Side-chain edits in a minibinder against a methionine synthase

The target is 5-methyltetrahydropteroyltriglutamate--homocysteine methyltransferase, possibly just one domain of it. The binder is a helical miniprotein of 91 residues. All structures and binding outcomes here are computed predictions, and none comes from an assay.

Target sequence: MKTLLPTSTAGSLPKPTWLAQPETLWSPWKLQDEELLAGKQDALRLSLDEQIRAGIDIVSDGEQTRQHFVTTFIEHLSGVDFENRQTVRIRNRYDASVPTVVDAVARQKPVFVDDAKYLRQLTDKPIKWALPGPMTMIDTLYDAHYKSREKLAWEFAKILNQEARELEAAGVDIIQFDEPAFNVFFDEVNDWGIAALERAIEGLKCETAVHICYGYGIKANTDWKKTLGSEWRQYEEAFPKLQTSKIDIISLECHNSRVPMDLLELIRGKKVMVGAIDVATQTIETPEEVADTLRKALQFVDADKLYPSTNCGMAPLSRQVANGKLKALSAGADIIRRELAR

Starting binder sequence: HNIDDYVNVDGDMTLIEILKGSEKFINDATKTNKSPAAKKFRKDALIGLHGLDVSFSFFDPDDEGDKEIIKEIVRAFIKYLKEKYAEVEAS

The predicted pose of the binder on its target:
């Protein structure tokens, strides 16, 4: 509203090398106890400063205090037994030993709310907070209790709603749910996945977002993307139902992808966070490359509904590269803002 | 118990074999020791292993192109296990 084409990151930012192992997917801490607690707060402040200096309009915690975008939230819940592990076949690719849901799942206390309050005290900028989505949370668990993906996802949606309501009360302006599973389980997405997401946002007055992408910029994900053919049309499966849903914003990977931009017609009327930064490469985009992606999206998304963003989380990248990419995102958005003002 | 008897990051073991060896170490090291320190170690270690499993589910970590970066991630996890278990033994 106040800034045309407001910029944001779609997910994580890399952690400082003194806090955790850099350029990783799960971040083993290098600090312990009181030093870890202080380090987490310091990293959150540093990440905020880096986002502001890069020109980001909608800021986040950079996921600096969590080791993993899914498992960190799950580890704070009761009803999940991390010592009782079962082997499951993940995405028909390999067997993994995963924790077991052994009892009714519940949130005993807020997970991220204190971090959100701290971030709110540090800035007047709009804040976006990402949570794992209900479908993505069930993807790596063995369910010995509910014995139903739909029922477990519904219970997680209720827990996420508790957290989201308290995050909103803490001053978060946009609550995002990360649902990479939405590009995989199309029948379930349409049957109950979007409904579970609507349960997770029930009663929120702030804006809500779902983020869907093709994964992190890891080589295996890059190789998988090469098997998708000439056009990446997986978004089509969820878009009609998302368009009629109560979700306000759809956040997508677009830059350097084979996603045809005309797919955005299927969600006309929604705000769209258009991923204009490739997280699968250490090469920093030029402002003109970012602008070109945004210009293509403008053929299908009104300017007051276009939110330039990154394709996905950037935790695997170096901090220097990630900061350079954020600066490129902001500069590219500025090019388009100036074009539109003429 | 010594994690070096279960995994060899610099040898011929695949990532999947290293993750399974890590789980076996965690299980064996905490099978009979039920002290509060051992229980905390087991819980934290298995949570970390779960995060790695989720992260690696999207690629083939034994591909030669990314092998060195993946080994660094795994070395950090093995170092974490070794240090945390040493704290259990000392308590």
């Amino acid at each position: 509203m106040k800034t045309l084409l407001p910029t944001s990151t779609a997910g994580s930012l890399p952690k400082p090398t003194w806090l955790a192992q850099p350029e990783t997917l799960w971040s083993p801490w290098k600090l312990q106890d009181e030093e870890l607690l202080a380090g987490k707060q310091d990293a959150l402040r540093l990440s905020l400063d880096e986002q502001i200096r890069a020109g980001i309009d909608i800021v986040s915690d950079g996921e600096q205090t969590r080791q993993h975008f899914v498992t960190t939230f799950i580890e704070h819940l009761s009803g999940v037994d991390f010592e009782n592990r079962q082997t499951v076949r993940i995405r028909n690719r390999y067997d993994a030993s995963v924790p077991t849901v052994v009892d009714a799942v519940a949130r005993q206390k807020p997970v991220f709310v204190d971090d959100a309050k701290y971030l709110r005290q540090l800035t007047d900028k709009p804040i976006k907070w990402a949570l794992p989505g209900p479908m993505t949370m069930i993807d790596t668990l063995y369910d010995a209790h509910y014995k139903s993906r739909e029922k477990l996802a519904w219970e997680f949606a209720k827990i996420l709603n508790q957290e989201a309501r308290e995050l909103e009360a803490a001053g978060v302006d946009i609550i995002q749910f990360d649902e990479p599973a939405f590009n995989v389980f199309f029948d379930e997405v349409n049957d109950w996945g979007i409904a579970a997401l609507e349960r997770a946002i029930e009663g929120l007055k702030c804006e809500t977002a779902v983020h869907i992408c093709y994964g992190y910029g890891i080589k295996a994900n890059t190789d998988w993307k090469k098997t998708l053919g000439s056009e990446w049309r997986q978004y089509e499966e969820a878009f009609p139902k998302l368009q009629t849903s109560k979700i306000d914003i759809i956040s997508l990977e677009c830059h350097n992808s084979r996603v045809p931009m005309d797919l955005l017609e299927l969600i006309r009327g929604k705000k769209v966070m258009v991923g204009a930064i490739d997280v699968a490469t250490q090469t920093i985009e030029t402002p003109e490359e970012v602008a070109d992606t945004l210009r293509k999206a403008l053929q299908f998304v009104d300017a007051d509904k276009l939110y330039p963003s990154t394709n996905c989380g950037m935790a695997p990248l170096s901090r220097q590269v990630a900061n350079g990419k954020l600066k490129a995102l902001s500069a590219g958005a500025d090019i388009i803002r100036r074009e539109l003002a003429r | 118990h010594n994690i070096d008897d279960y995994v060899n990051v610099d040898g011929d073991m695949t990532l999947i074999e290293i993750l399974k060896g890590s789980e076996k170490f965690i299980n064996d090291a905490t099978k009979t020791n039920k002290s509060p320190a051992a229980k905390k170690f087991r819980k934290d270690a298995l949570i970390g292993l779960h995060g790695l499993d989720v992260s690696f589910s999207f690629f083939d970590p034994d591909d030669e192109g990314d092998k060195e970066i993946i080994k660094e991630i795994v070395r950090a996890f093995i170092k974490y296990l070794k240090e945390k278990y040493a704290e259990v033994e000392a308590s």

The site on the target includes a loop bearing Thr24, Leu25 and Trp26, a central patch around His68, Thr71 and Thr140, and strands carrying Arg85 and Tyr94. The binder's second helix makes most of the starting contacts, with its first helix beside the strands and its third beside the loop. Each variant is built on the best design so far, called the template, and compared with it.

The first variant changes binder Phe58 to Leu. This phenylalanine ends the second helix and rests against target Arg91. The predicted result is about equivalent to the template, which stays. The leucine lies against target Leu25 and Ile218 instead, perhaps trading one contact for others of similar worth.

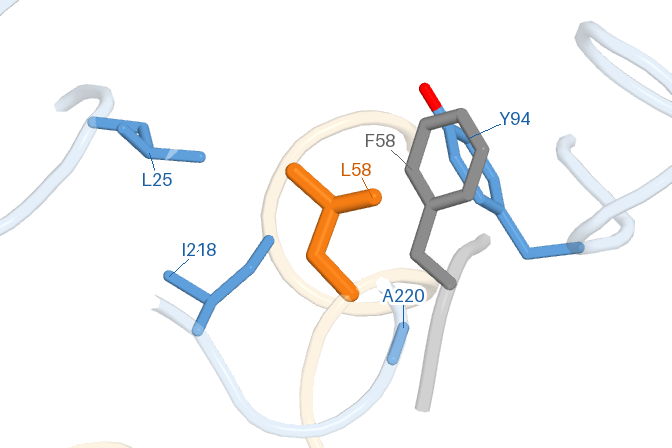
Binder Phe58 (gray) to Leu (orange), with the old binder laid onto the new pose and target Leu25, Tyr94, Ile218 and Ala220 in blue. Throughout, dashed lines are the polar contacts of just the one model drawn; only those that persist from model to model count as bonds in the text.

In the binder's first helix, Glu23 to Lys replaces a residue that forms a salt bridge with target Arg85 and a hydrogen bond with target Ser97. In the prediction, this variant looks like a worse binder than the template and is set aside. Its placement is too uncertain to read contacts from, though repulsion between lysine and Arg85 is a plausible cause.

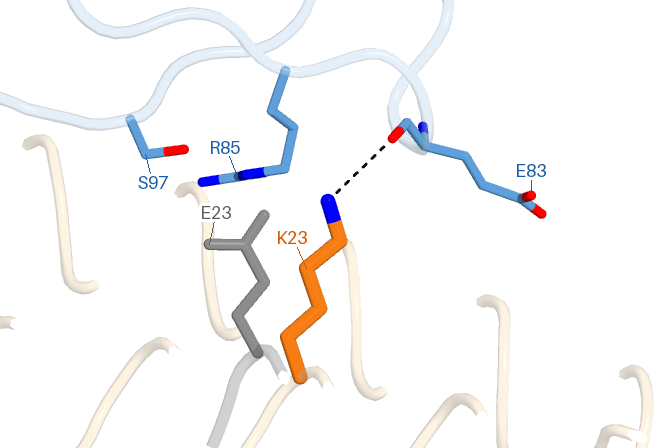
Binder Glu23 to Lys, with target Glu83, Arg85 and Ser97.

Ile73 to Tyr alters the binder's third helix, where the isoleucine touches target Thr24. Against the target, this edit is predicted to make a better binder, and the variant becomes the template. Tyrosine keeps Thr24 and also reaches target Leu25, so the larger ring probably covers more of the loop.

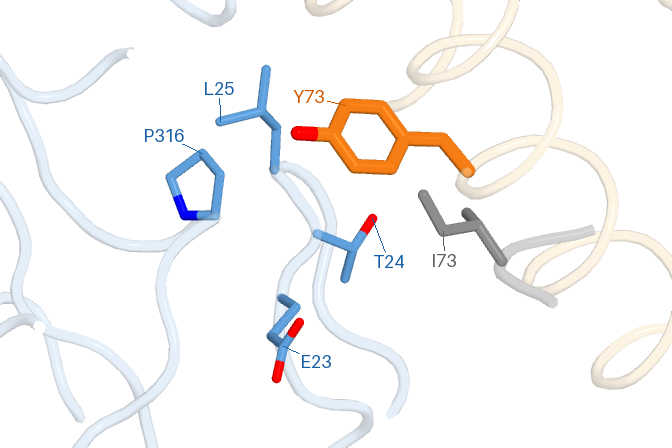
Binder Ile73 to Tyr, with target Glu23, Thr24, Leu25 and Pro316.

Phe56 to Asp, in the binder's second helix, replaces a ring that only grazes target Tyr94. Computed affinity decreases relative to the template, so phenylalanine stays. The aspartate forms a salt bridge with target Arg91 and meets target Tyr216, but the binder shifts and its Val54 leaves target His68 and Thr71. The new charge pair may not repay the lost central packing.

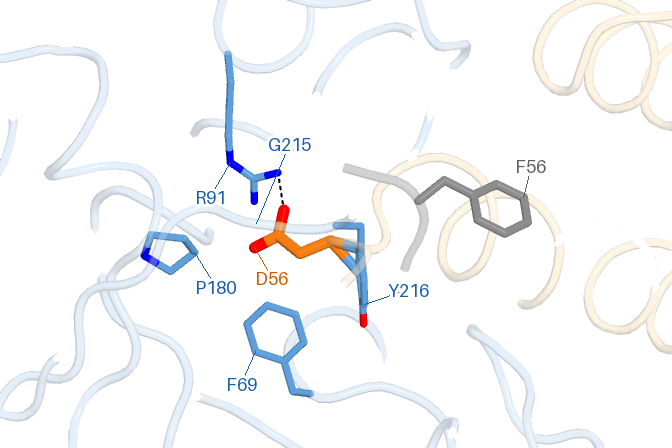
Binder Phe56 to Asp, with the old binder laid onto the new pose and target Phe69, Arg91 and Tyr216.

The next variant pairs binder Gly48 to Ala, in the second helix, with Gly65 to Asp, in the third. Gly48 brushes target Trp26, while Gly65 has no lasting partner. These substitutions sharply reduce predicted affinity and are dropped. No reliable pose emerges, so contacts cannot explain the loss, and neither edit can be singled out.

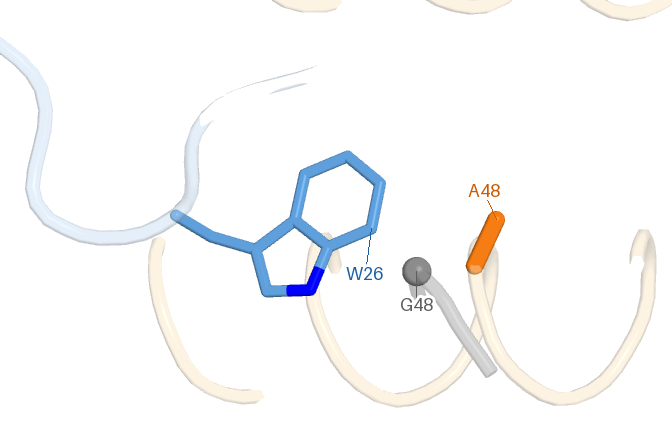
Binder Gly48 to Ala, with target Trp26.

Binder Leu49 to Phe, in the second helix, comes with Pro61 to Val in the following loop. The leucine just reaches target Arg85, and the proline makes no consistent contact. The modelled comparison is roughly a tie, leaving the template unchanged. Phe49 leans on Arg85 and Val61 on target Tyr94, but binder Val54 loses target His68 and Thr71, possibly cancelling the gains.

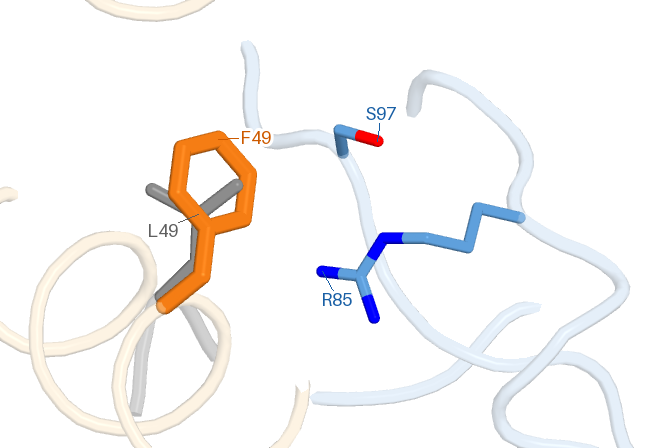
Binder Leu49 to Phe, with target Arg85 and Ser97.

Binder Gly48 to Trp puts a large ring where glycine skims target Trp26. As modelled, this variant looks like a weaker binder and is not kept. The ring meets target Trp26 and Pro28, while binder Ala76 loses target Gln21 and binder Phe77 loses Trp26. Its rigid bulk seems to compete with the third helix for the loop.

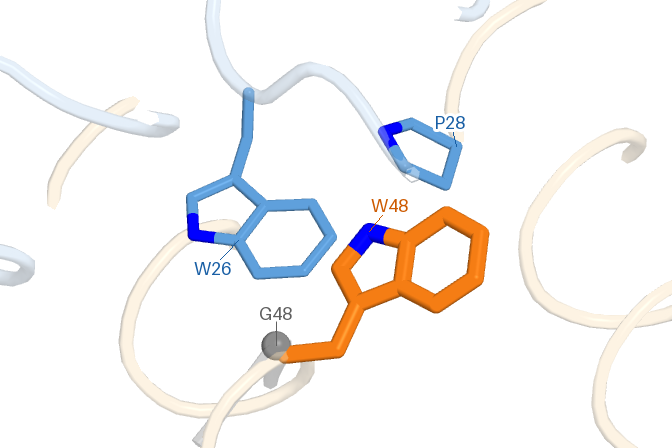
Binder Gly48 to Trp, with target Trp26 and Pro28.

Another variant combines binder Leu46 to Arg with Asp63 to Leu. Leu46, in the second helix, touches target Glu83 and makes a backbone hydrogen bond to target Arg85, while Asp63, in the loop, grazes target Lys219. The pair makes for a worse predicted binder and is discarded. Leu63 reaches target Thr222. Arg46 forms a salt bridge with Glu83 but loses the bond to Arg85 and sits near its positive charge, which may outweigh the attraction, although the edits are not separated.

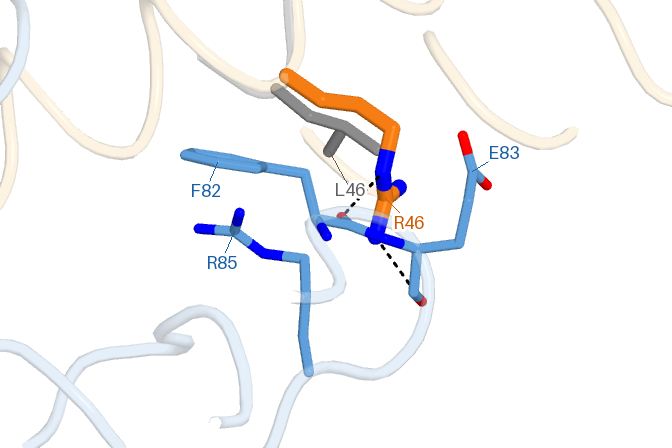
Binder Leu46 to Arg, with target Phe82, Glu83 and Arg85.

Binder Leu46 to Met changes that same leucine beside target Glu83 and Arg85, this time alone. Expected affinity falls below that of the template, which stands. Methionine still touches Glu83, but the backbone bond to Arg85 disappears, and binder Glu23 loses target Arg85 and Ser97. Even an uncharged replacement can apparently unsettle this polar network.

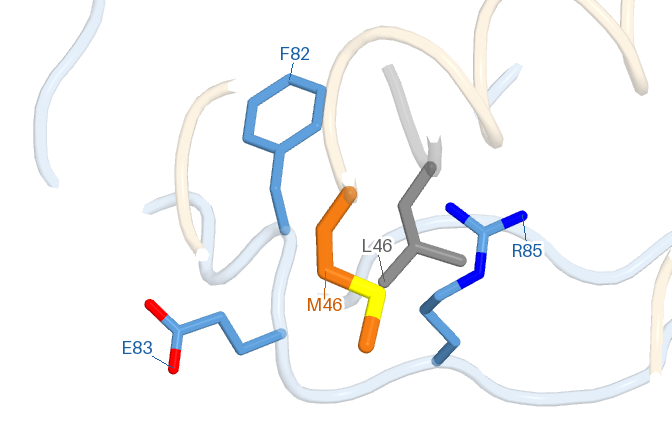
Binder Leu46 to Met, with target Phe82, Glu83 and Arg85.

Binder Gly48 to Met revisits the glycine that lightly touches target Trp26. The substitution enhances predicted affinity and is carried forward. Methionine nestles against target Trp26, Pro28 and Gln67, and binder Leu52 gains Trp26, although binder Ser55 and Ala76 lose contacts. A flexible chain may fit where tryptophan crowds, since binder Phe77 keeps its place on Trp26.

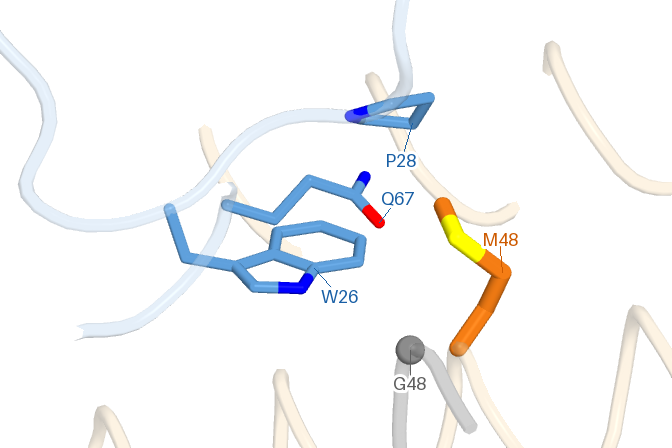
Binder Gly48 to Met, with target Trp26, Pro28 and Gln67.

In the binder's first helix, Ile16 to Ser replaces a residue with no persistent target contact. The predicted result is far better, giving a new template. Serine sits against target Asp95 and hydrogen-bonds to its backbone, while binder Leu19 and Ser57 engage target Tyr94 and binder Phe59 bonds to target Arg93. The small polar side chain probably lets the helix settle against the strands.

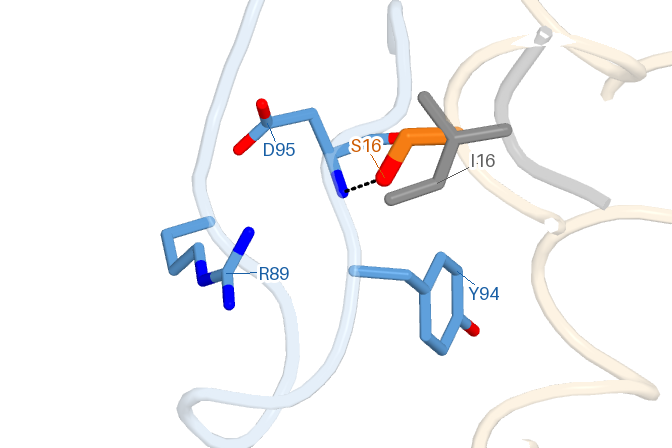
Binder Ile16 to Ser, with target Arg89, Tyr94 and Asp95.

Binder Asp63 to Trp and Tyr73 to Val come together. Here Asp63 lies against target Lys219, and Tyr73 covers target Thr24, Leu25 and Trp26, hydrogen-bonding to the Leu25 backbone. The variant looks like a far worse binder in the prediction, and neither edit is kept. Trp63 scarcely reaches target Gly217, Val73 gives up Leu25, and binder Ser16 loses target Asp95. Poorer coverage of the loop is a likely contributor.

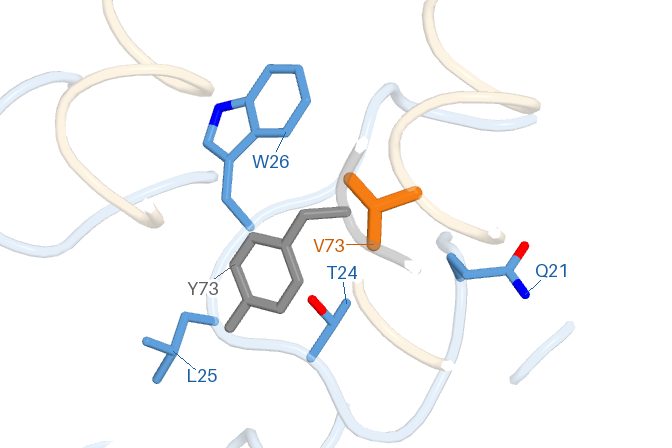
Binder Tyr73 to Val, with target Gln21, Thr24, Leu25 and Trp26.

Binder Tyr73 to Val next accompanies Leu49 to Arg and, in the third helix, Glu87 to Tyr. Tyr73 covers the same loop, while Leu49 and Glu87 only brush target Arg85 and Gln32, respectively. The trio is expected to make a worse binder, so the template stays. Tyr87 hydrogen-bonds to Gln32, but Arg49 brings like charge near Arg85. The contacts with target Leu25 and Asp95 vanish again, which casts suspicion on the shared valine without isolating it.

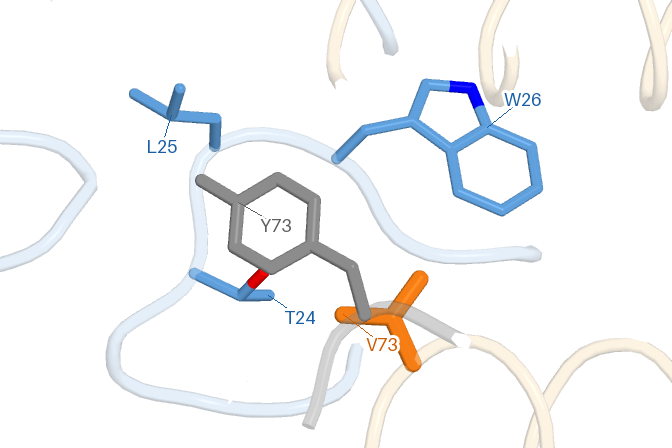
Binder Tyr73 to Val, with target Thr24, Leu25 and Trp26.

Along the binder's second helix, a variant combines Leu46 to Phe, Met48 to Gly and Phe56 to Val. Leu46 contacts target Glu83 and Arg85, Met48 meets target Trp26, Pro28 and Gln67, and Phe56 grazes target Tyr94. Computed affinity increases, and all three edits enter the template. Phe46 preserves the leucine's contacts, including the backbone bond, while Gly48 and Val56 make only glancing ones. Binder Asp53 takes over the Arg85 salt bridge from binder Glu23, and binder His50 gains a hydrogen bond to target Thr140. This rearrangement may offset losing methionine, but no single edit can be credited.

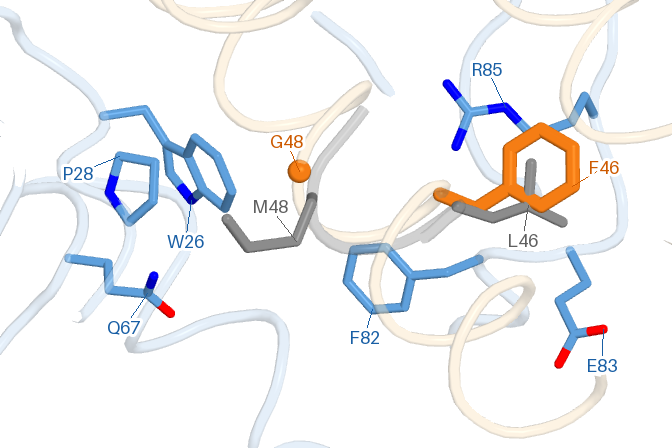
Binder Leu46 to Phe and Met48 to Gly, with target Trp26, Pro28, Gln67, Glu83 and Arg85.

Binder Tyr73 to Ser replaces the ring lying on target Thr24 and Leu25. The substitution greatly reduces predicted affinity, so tyrosine remains. Serine hydrogen-bonds to the Leu25 backbone but supplies none of the packing, and binder Leu19, Phe58 and Pro61 also lose contacts. A hydroxyl alone seems unable to do the ring's job.

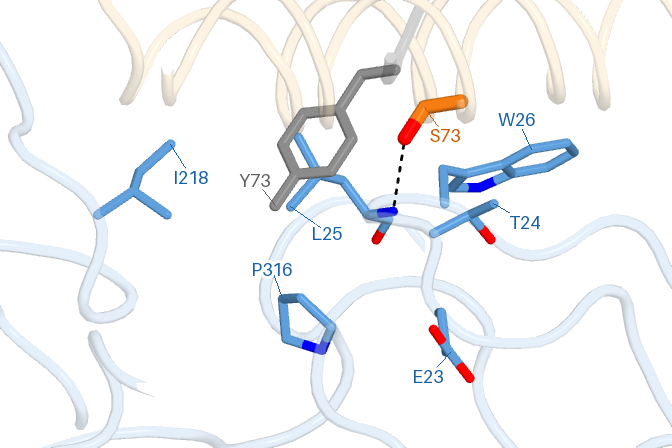
Binder Tyr73 to Ser, with target Thr24, Leu25, Trp26 and Pro316.

Binder Asp53 to Ile, in the second helix, is paired with Glu72 to Lys, in the third. Asp53 forms a salt bridge with target Arg85, and Glu72 has no regular partner. The modelled result is better, and both edits are kept. Ile53 fits against target Ala96, Val98 and Thr140, Lys72 forms a salt bridge with target Glu23, and binder His50 and Gly51 gain hydrogen bonds to target Thr71. Nonpolar burial, charge pairing or both could be responsible.

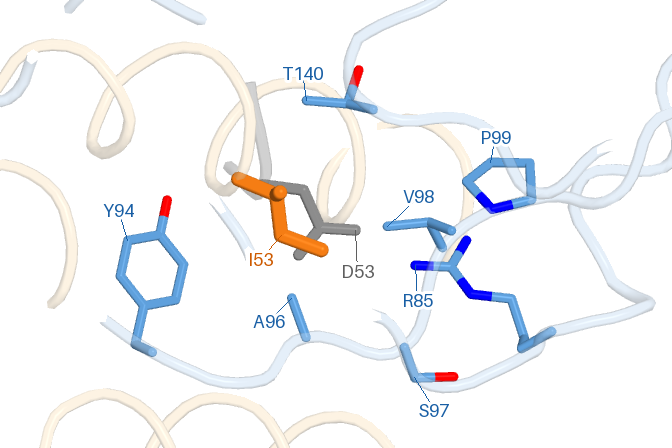
Binder Asp53 to Ile, with target Arg85, Ala96, Val98 and Thr140.

A further variant combines binder Gly51 to Ser, Phe58 to Glu and Ala76 to Val. In the second helix, Gly51 bonds through its backbone to target Thr71 and Phe58 touches target Pro180. In the third, the Ala76 backbone bonds to target Gln21. Predicted binding looks neither better nor worse, and the template holds. Ser51 bonds to Thr71, Glu58 bonds to the backbone of target Tyr216, and Val76 meets target Gln21, Thr24 and Pro28. Losses at binder Leu19, His50 and Val54 may balance these contacts.

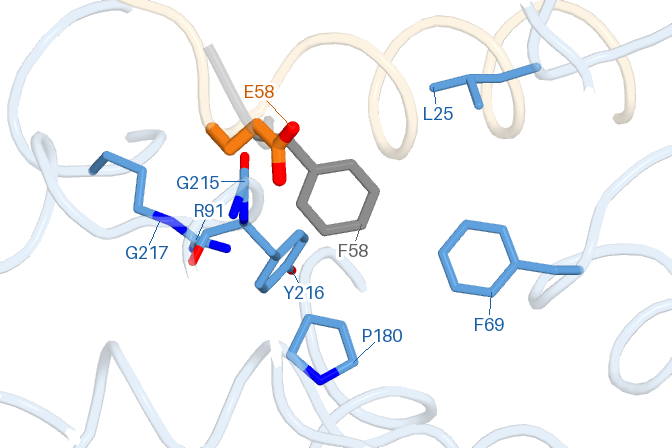
Binder Phe58 to Glu, with target Arg91, Pro180, Gly215 and Tyr216.

The best design overall carries Ile16 to Ser, Leu46 to Phe, Asp53 to Ile, Phe56 to Val, Glu72 to Lys and Ile73 to Tyr. It is predicted to bind far better than the start, and its interface is modelled with confidence.

Final binder sequence: HNIDDYVNVDGDMTLSEILKGSEKFINDATKTNKSPAAKKFRKDAFIGLHGLIVSVSFFDPDDEGDKEIIKKYVRAFIKYLKEKYAEVEAS

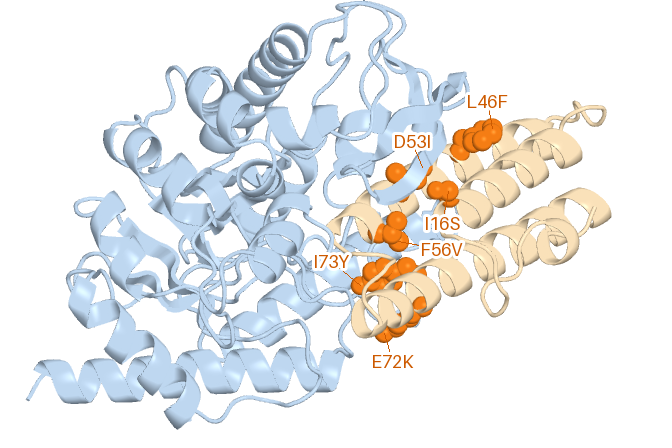
The whole final complex, with the target pale blue, the binder pale orange and side chains that differ from the start as orange spheres.

The predictions favor a binder whose second helix holds the center of the site while its neighbors engage either side. At the center, binder His50 hydrogen-bonds to target Thr71 and Thr140, amid nonpolar binder residues at 47, 53 and 54. The clearest preferences on the flanks are a small polar serine at binder position 16, beside target Asp95, and an aromatic tyrosine at 73, over target Thr24 and Leu25. Glutamate is preferred to lysine at binder position 23, and leucine or phenylalanine at 46 preserves the backbone bond to target Arg85. Binder Ile53 and Lys72 are supported only as a pair.

Binder position 58 appears tolerant, while 48 accepts glycine or methionine depending on its neighbors. The predictions argue against tryptophan at 48, methionine at 46, aspartate at 56, small side chains at 73 and positive charge near target Arg85.